# Designing a minibinder against a bacterial PAS protein

The target was a PAS domain-containing protein from Paremcibacter congregatus, or possibly one domain of it. Its site combined a largely hydrophobic helical surface with neighboring strands and loops. The binder had 65 residues and three helices.

Target sequence: MALEMVDILTLNKQTKNIMDAVSSLVVVMDEGGRITYINQACTDITGYCFSDVEGRYIWDFLFCPVYAAEARRAFHDLISTHKPCHGKTVWRARDGTSNLISWSSQVIKGASDDKISVIATGVGVSQQAVAALGIDGIAHDFNNLLTVIIGNLEILQDYVKAPEGHALIGDAIISAGQGARLIESLCRNNG

Starting binder: HRRRDDEDDEGLTPEERRRRRRHRRRLRESIRELAEIMMKFIAPGNSELAEQAEEIINAILAVLQ

Folding the sequences together gives this model.
């Protein structure tokens, strides 16, 4: 096999994968986190046009639910500090596929001095790169973390006396237990 | 350093309040680790896992509010 032919074929595949992943995703949000603009690259990867998402909170709609709370926290930190921030999220497309997105976000001035906007730009990673990680290795780390979470929640119950606090801790333990059962079922195969 | 004046008013000793703060901090650290692991876990067709993980994070955040 000629080295030049292999290089050409590899570059063409990598160029296509890079174009799919490097198309800059652009989202603009108001100071509360509601979407005011998305570019065509966002529409191409998600299947949502701007009218589908206008005025919605990005963490309630485009982000995989597991990242919504972290995204809200990162957004509040960005608003309060004005320091550019970076993160990773998973977007759920209209067709149900997931894309890992690496984001950079920063504050920009809005139309008036007392208003600000946030611009977030991102690069997608192919679904095949995510799938290559293997479910069994991911499940091990996930279950270890859930065990730590449940243990800390159980200990915390001893230092919370209000019934409302106990109910919230109980709900969190139930949710973590459901997650442990779900990942265990996903790792099981019929063999 | 002023003594902790908690809004809880649950009659916890200073040592018990310190332990409570420690476990709350550990839960915050665990949420960050969960989010990082979930970035590695998401694959085509795993929307149920993603939804469950969001419920876990939101439930823990409610505890920490």
């Amino acid at each position: 096999m000629a080295l030049e032919m292999v290089d050409i074929l590899t570059l063409n595949k990598q160029t296509k994968n890079i174009m799919d992943a490097v198309s800059s995703l652009v989202v603009v949000m108001d100071e509360g986190g509601r979407i005011t603009y998305i570019n065509q690259a966002c529409t191409d990867i998600t299947g949502y046009c701007f009218s589908d998402v206008e005025g919605r909170y990005i963490w309630d709609f485009l982000f995989c639910p597991v990242y919504a709370a972290e995204a809200r926290r990162a957004f509040h930190d960005l608003i309060s500090t004005h320091k550019p921030c970076h993160g990773k999220t998973v977007w759920r497309a209209r067709d149900g596929t997931s894309n890992l997105i690496s984001w950079s976000s920063q504050v920009i001035k809005g139309a008036s001095d007392d208003k600000i906007s946030v611009i977030a730009t991102g690069v997608g990673v192919s679904q095949q790169a995510v799938a290559a990680l293997g479910i069994d290795g991911i499940a091990h780390d996930f279950n270890n973390l859930l065990t730590v979470i449940i243990g800390n929640l159980e200990i915390l119950q001893d230092y919370v006396k209000a019934p409302e606090g106990h109910a919230l801790i109980g709900d969190a333990i139930i949710s973590a237990g459901q997650g442990a059962r779900l990942i265990e079922s996903l790792c099981r195969n019929n063999g | 350093h002023r003594r902790r004046d908690d809004e809880d008013d649950e009659g916890l000793t200073p040592e018990e309040r310190r332990r409570r703060r420690r476990h709350r901090r550990r839960l915050r650290e665990s949420i960050r680790e969960l989010a990082e692991i979930m970035m590695k876990f998401i694959a085509p067709g795993n929307s149920e896992l993603a939804e469950q993980a969001e419920e876990i994070i939101n439930a823990i955040l409610a505890v920490l509010q």

Every structure and binding verdict here came from calculation, with nothing measured. Each mutant was built from and compared with the working design, the best so far, and replaced it only if predicted to be better. All substitutions were in the binder.

## The Asn152–Tyr159 edge of the target

His23Tyr replaced a histidine that hydrogen-bonded to target Asn152 and leaned on Ile155. It was predicted to be neutral. Tyrosine touched both residues without the hydrogen bond, suggesting that ring packing sufficed.

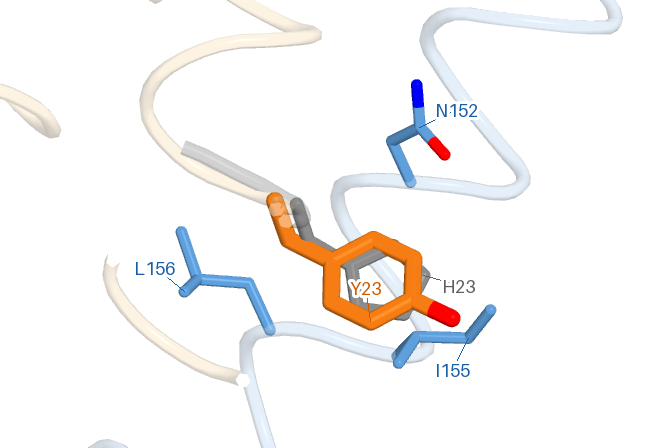
His23Tyr beside Asn152, Ile155 and Leu156, with the old side chain gray, the new one orange and target residues blue. In every panel, a dashed line is a polar contact in that particular model; the text counts only contacts that most of the models share.

Glu10Pro/Leu12Ala altered a glutamate that grazed target Lys161 and a leucine resting on Tyr159. The calculation disfavored it. Neither new residue kept a lasting contact, and proline may have disturbed the first helix, though its effect was not isolated.

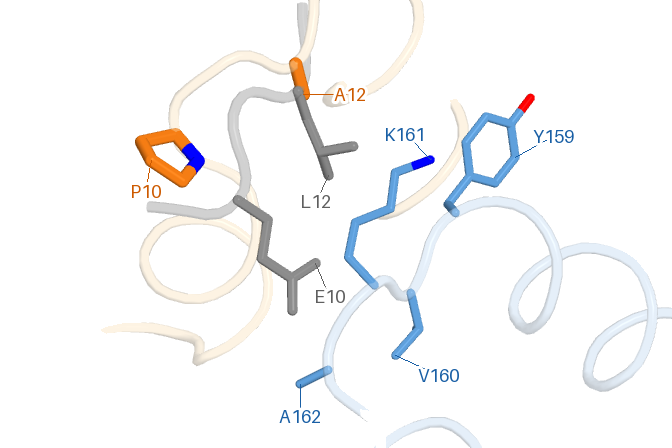
Glu10Pro/Leu12Ala near target residues Tyr159 to Ala162.

## The binder's central helix and its flanks

In Met38Leu/Lys40Glu, the methionine had lain against target Tyr67 and the lysine against Leu133. This mutant was expected to reduce affinity. The binder shifted, and Glu40 formed a salt bridge with target Arg92 while Leu38 lost touch. Perhaps branched leucine could not reach Tyr67 as methionine had.

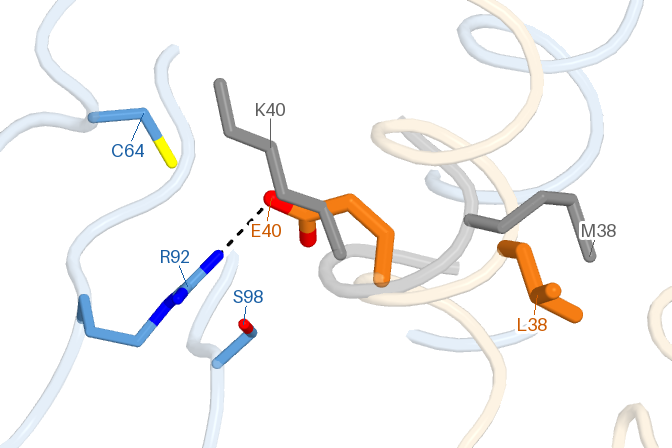
Met38Leu/Lys40Glu with target Cys64, Arg92 and Ser98, the old binder overlaid on the new pose.

Ala43Lys/Ala53Lys/Glu54Tyr changed a loop alanine that brushed target Gln127 and Val130, plus two third-helix residues without persistent contacts. It was predicted to be strongly deleterious. No reliable binding arrangement emerged, possibly because the larger side chains crowded the interface.

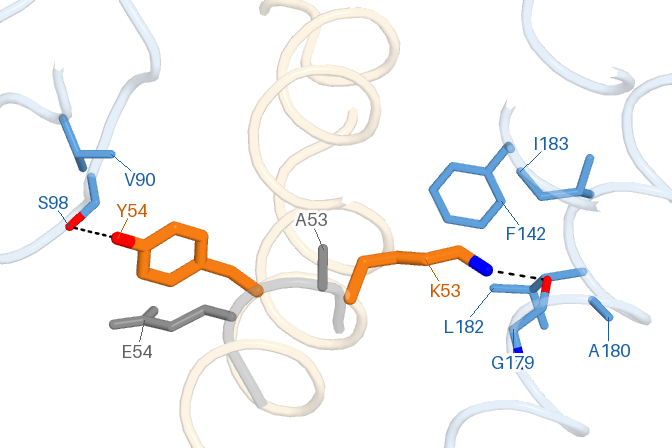
Ala53Lys and Glu54Tyr with target Val90, Phe142, Gly179 and Ile183.

Arg20Ile/Glu55Asp replaced an arginine lying against target Tyr159 and a glutamate skimming Ser175. Predicted affinity fell. Ile20 reached Leu156 as well as Tyr159, and Asp55 stayed marginal, but binder Leu12 and Leu49 lost Tyr159 and Phe142, respectively. Both new residues form helices less readily, which may have contributed.

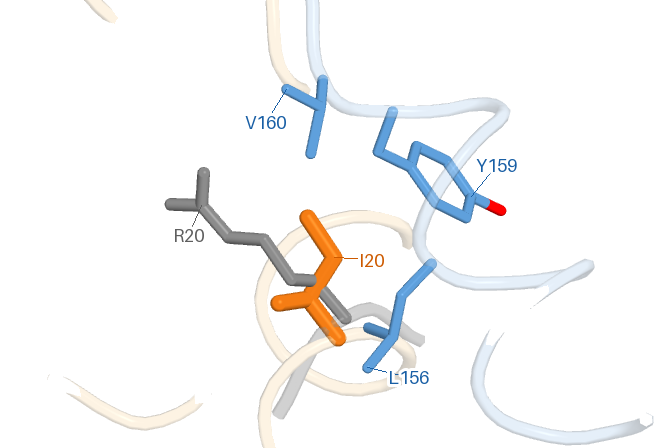
Arg20Ile beside target Leu156, Tyr159 and Val160.

Asp8Leu/Met38His paired an aspartate that had no regular partner with the methionine on target Tyr67. The calculation favored this mutant, and it became the working design. Leu8 stayed free, whereas His38 hydrogen-bonded to Tyr67 and nestled against it and Val90. A polar ring plausibly suited that partly polar patch, although the substitutions were not separated.

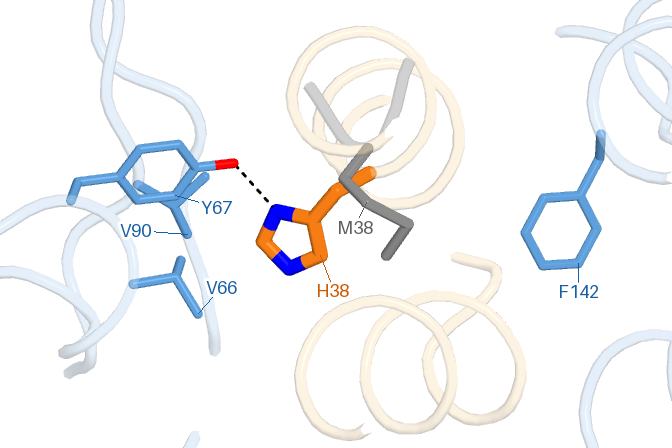
Met38His among target Val66, Tyr67, Val90 and Phe142.

Leu12Ile/Arg20Leu changed two residues touching target Tyr159. Affinity was expected to stay about the same. Ile12 disengaged, while Leu20 covered Leu156 and Tyr159, so hydrophobic contact gained may have offset contact lost.

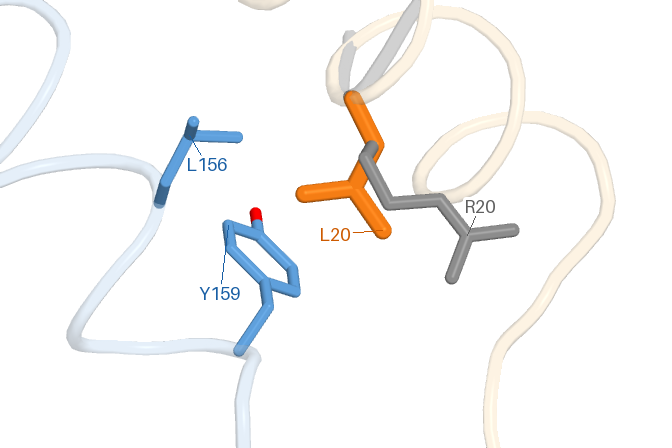
Arg20Leu with target Leu156 and Tyr159.

## The target's Val66–Tyr67 patch and Lys161 loop

Ala35Lys lengthened a residue that touched target Tyr67 and hydrogen-bonded to it through the backbone. It was predicted to be beneficial and was carried forward. Lysine kept those interactions, adding a hydrogen bond to the Val66 backbone and a salt bridge with Glu70. Its long, positively charged side chain apparently reached partners that alanine could not.

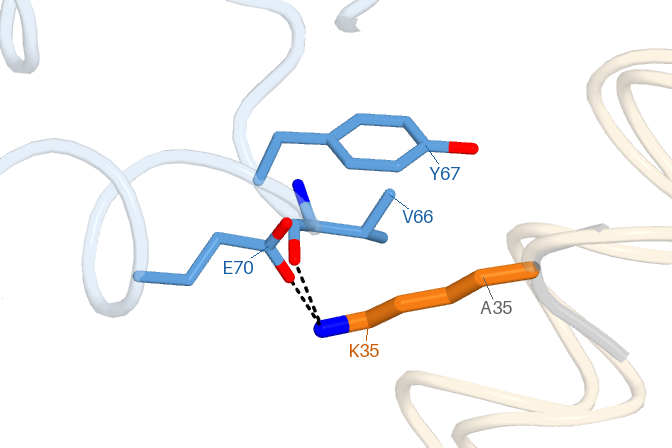
Ala35Lys with target Val66, Tyr67 and Glu70.

Leu8Asp/Ala43Pro/Asn58Ala involved the free leucine, an alanine grazing target Leu100 and Gln127, and an asparagine grazing Val66. Expected to enhance affinity, it became the working design. Asp8 met Val160 and Lys161 and hydrogen-bonded to the backbone of Lys161 and Ala162. Pro43 only brushed Ser98 and Ala58 only Val66, but binder Leu61 now settled on Val66. Proline may have stiffened the loop and alanine steadied the third helix; no single substitution could be credited.

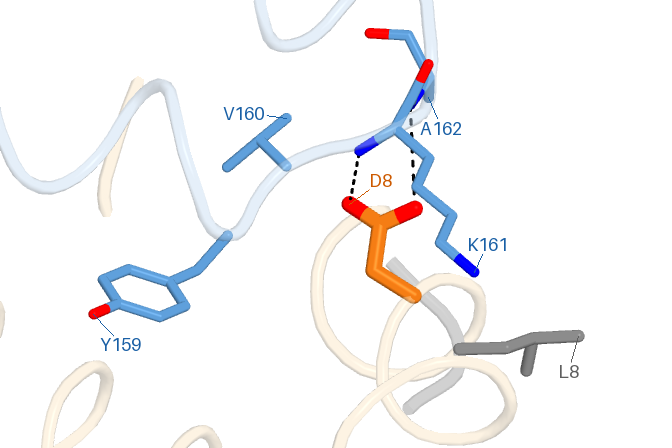
Leu8Asp beside target residues Tyr159 to Ala162.

Asp8Leu/Leu61Gln/Ala62Arg altered that aspartate, the leucine on target Val66 and an alanine just reaching Leu168. The calculation showed no clear preference. Leu8 let go, Gln61 kept Val66 and hydrogen-bonded to its backbone, and Arg62 lay against Leu168. These changes may have canceled, or each mattered little.

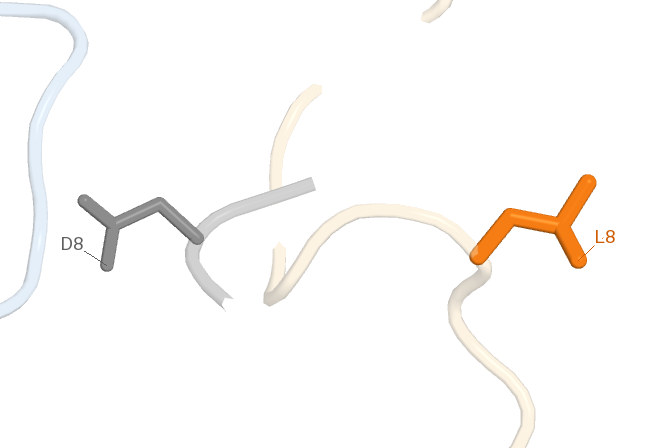
Asp8Leu, with the old binder overlaid on the new pose and no target residue near enough to draw.

## The central helix and its surroundings

Leu34Pro/Lys35Gln replaced the leucine seated on target Phe142 and Leu145, and the lysine engaging Val66, Tyr67 and Glu70. It was heavily disfavored by the calculation. The binder could not be placed with confidence. Proline probably disrupted the helix, and glutamine lacked the charge for a salt bridge.

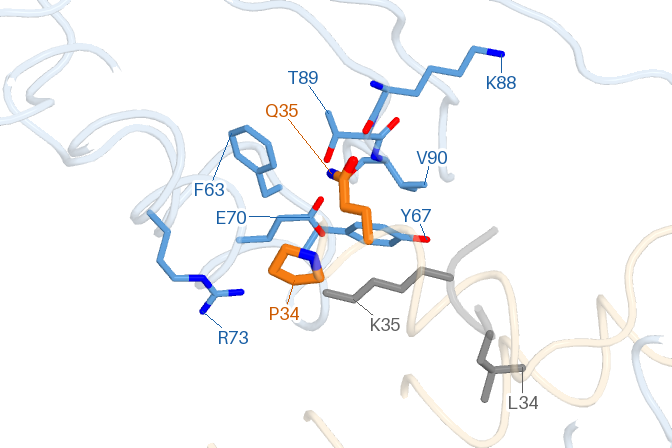
Leu34Pro/Lys35Gln overlaid on the earlier pose, near target Tyr67, Glu70 and Val90.

Asp8Leu/Ser30Asn changed the aspartate at the target's Lys161 loop and a serine touching Ile149. The prediction was neutral. Leu8 again detached, while Asn30 touched Leu145 and Ile149 and hydrogen-bonded to Asn152. Binder Leu27 and Val63 lost Ile149 and Leu153, respectively, perhaps offsetting that gain.

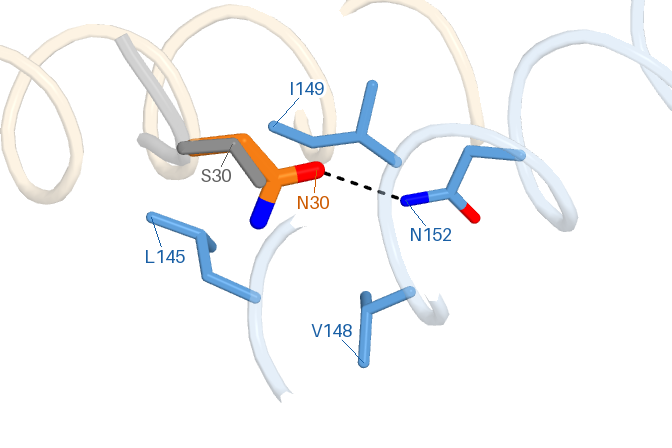
Ser30Asn among target Leu145, Val148, Ile149 and Asn152.

Lys35Pro/Pro44Phe removed the lysine bridging to target Glu70 and a loop proline resting on Gln128. It was expected to reduce affinity sharply. The model found no dependable complex. A proline within the helix was a likely cause, though bulky phenylalanine may also have interfered.

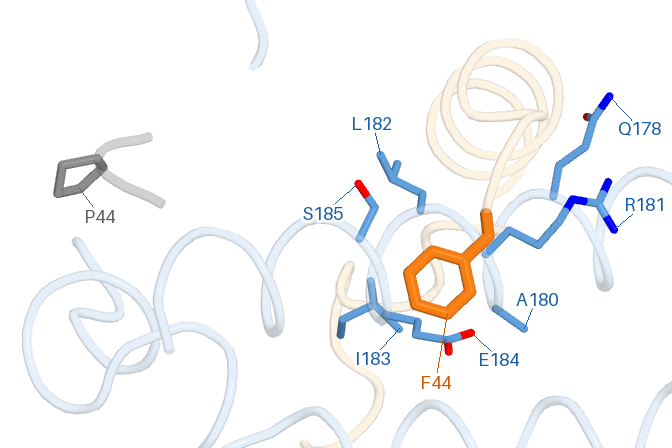
Pro44Phe overlaid on the earlier pose, near target residues Gln178 and Ala180 to Ser185.

In Leu12Ala/Leu61Gln, the leucines had touched target Tyr159 and Val66, respectively. Predicted affinity was essentially unchanged. Ala12 lost contact, Gln61 again bonded to the Val66 backbone, and binder Arg4 gained a salt bridge with target Glu164. Leu12 thus seemed dispensable, casting suspicion on Glu10Pro in the earlier pair.

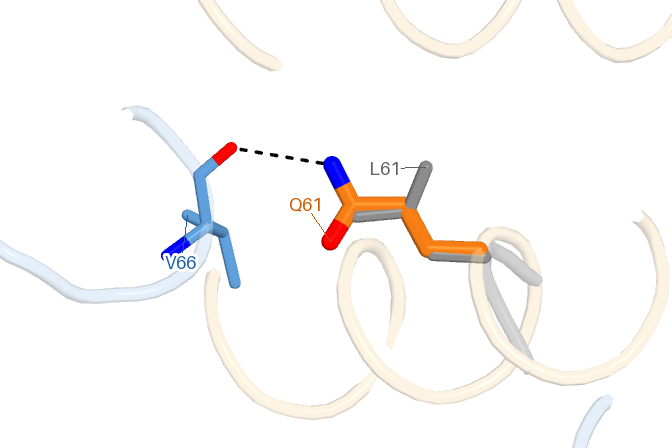
Leu61Gln beside target Val66.

Arg20Tyr/His23Tyr/Pro44Ala replaced the arginine on target Leu156 and Tyr159, the histidine on Asn152 and Ile155, and the proline on Gln128. It was neither favored nor disfavored by the calculation. The tyrosines kept those neighbors without the Asn152 hydrogen bond, and Ala44 grazed Gln127 and Ile135. Aromatic rings seemed to cover this edge about as well as the originals.

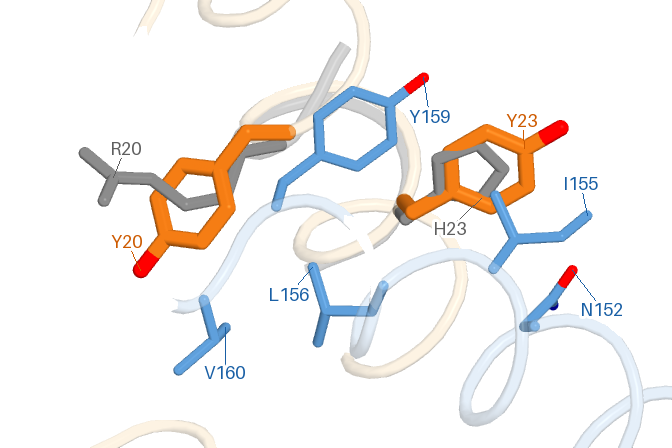
Arg20Tyr and His23Tyr along target Asn152, Ile155, Leu156 and Tyr159.

Arg26Leu/Leu34Trp changed an arginine against target Asn152 and the leucine on Phe142 and Leu145. A large loss of affinity was predicted. No trustworthy pose remained. Tryptophan may have been too big for leucine's seat, although Arg26Leu could have shared the blame.

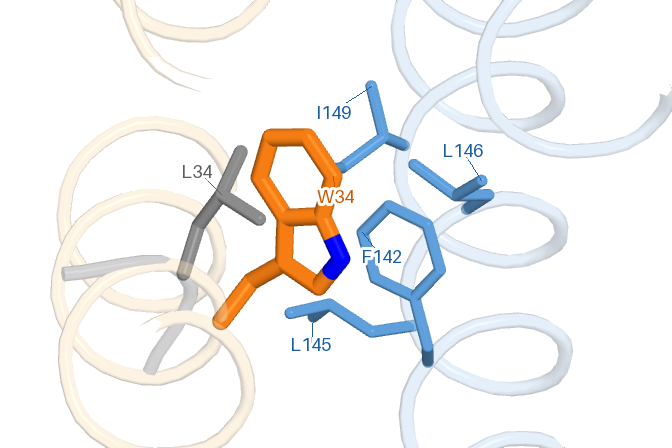
Leu34Trp overlaid on the earlier pose, with target Phe142, Leu145, Leu146 and Ile149.

## The binder's first helix

Asp8Leu, on its own, replaced the aspartate bonded to the backbone of target Lys161 and Ala162. It was predicted to be neutral. Leucine held no contact, so those bonds apparently contributed little. This pointed to Met38His, and to Ala43Pro or Asn58Ala, as the likelier sources of the gains that accompanied changes at position 8.

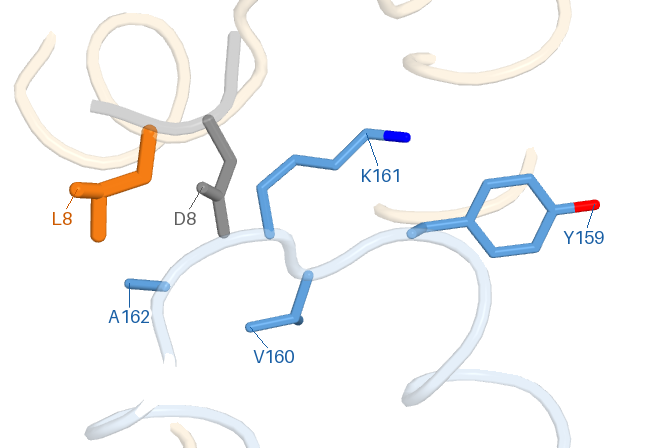
Asp8Leu near target residues Tyr159 to Ala162.

Asp9Thr changed a residue with no consistent target partner. No appreciable change in affinity was expected. Threonine also stayed free, and binder Asp8 lost its hydrogen bonds to the target, again suggesting that they were dispensable.

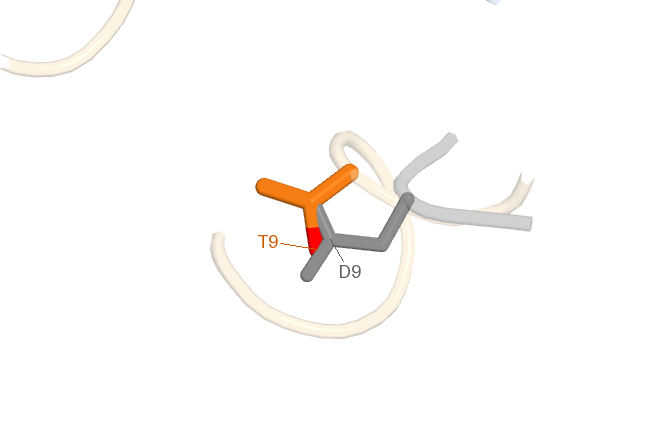
Asp9Thr, with no target residue close enough to show.

## The whole interface

The best design was the one produced by Leu8Asp/Ala43Pro/Asn58Ala. It differed from the start by Ala35Lys/Met38His/Ala43Pro/Asn58Ala and was predicted to bind far better, with a confidently modeled interface.

Final binder: HRRRDDEDDEGLTPEERRRRRRHRRRLRESIRELKEIHMKFIPPGNSELAEQAEEIIAAILAVLQ

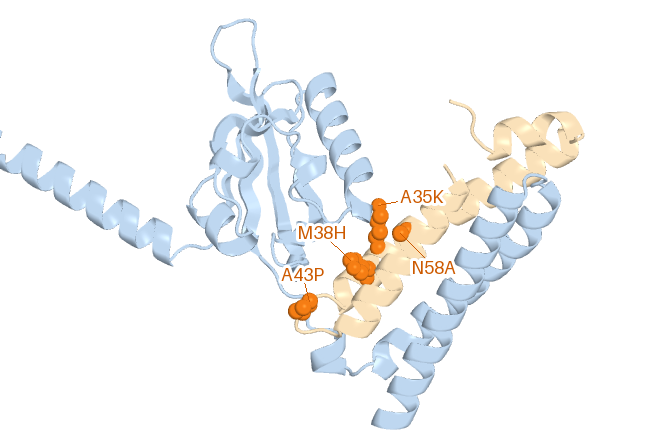
The final complex, with the target pale blue, the binder pale orange and side chains differing from the start as orange spheres.

The predictions favored a hydrophobic core with polar partners alongside. Binder Leu27, Leu34, Ile37 and Phe41 covered the target surface from Ile138 to Leu153, while Leu49, Ile56, Ile60 and Val63 contacted nonpolar residues including Ile149, Leu168, Ala176 and Ile183. Binder Met39 and Ile42 lay against the target's strands. Most of these positions were never varied, so their importance was inferred from the model.

The clearest predicted preference was for a long, positive side chain at binder position 35, reaching target Glu70 and the Val66 backbone. Histidine at 38, bonding to Tyr67, was also favored, as was the combination containing Pro43 and Ala58. Positions 8, 9, 12, 20, 23, 30 and 61 tolerated some alternatives, and extra hydrogen bonds there brought no clear predicted gain.

On evidence from combined substitutions, the calculations argued against proline within helices, especially at 34 or 35, tryptophan in place of Leu34, leucine at 38 paired with glutamate at 40, isoleucine at 20 paired with aspartate at 55, and enlarging positions 43, 53 and 54 together.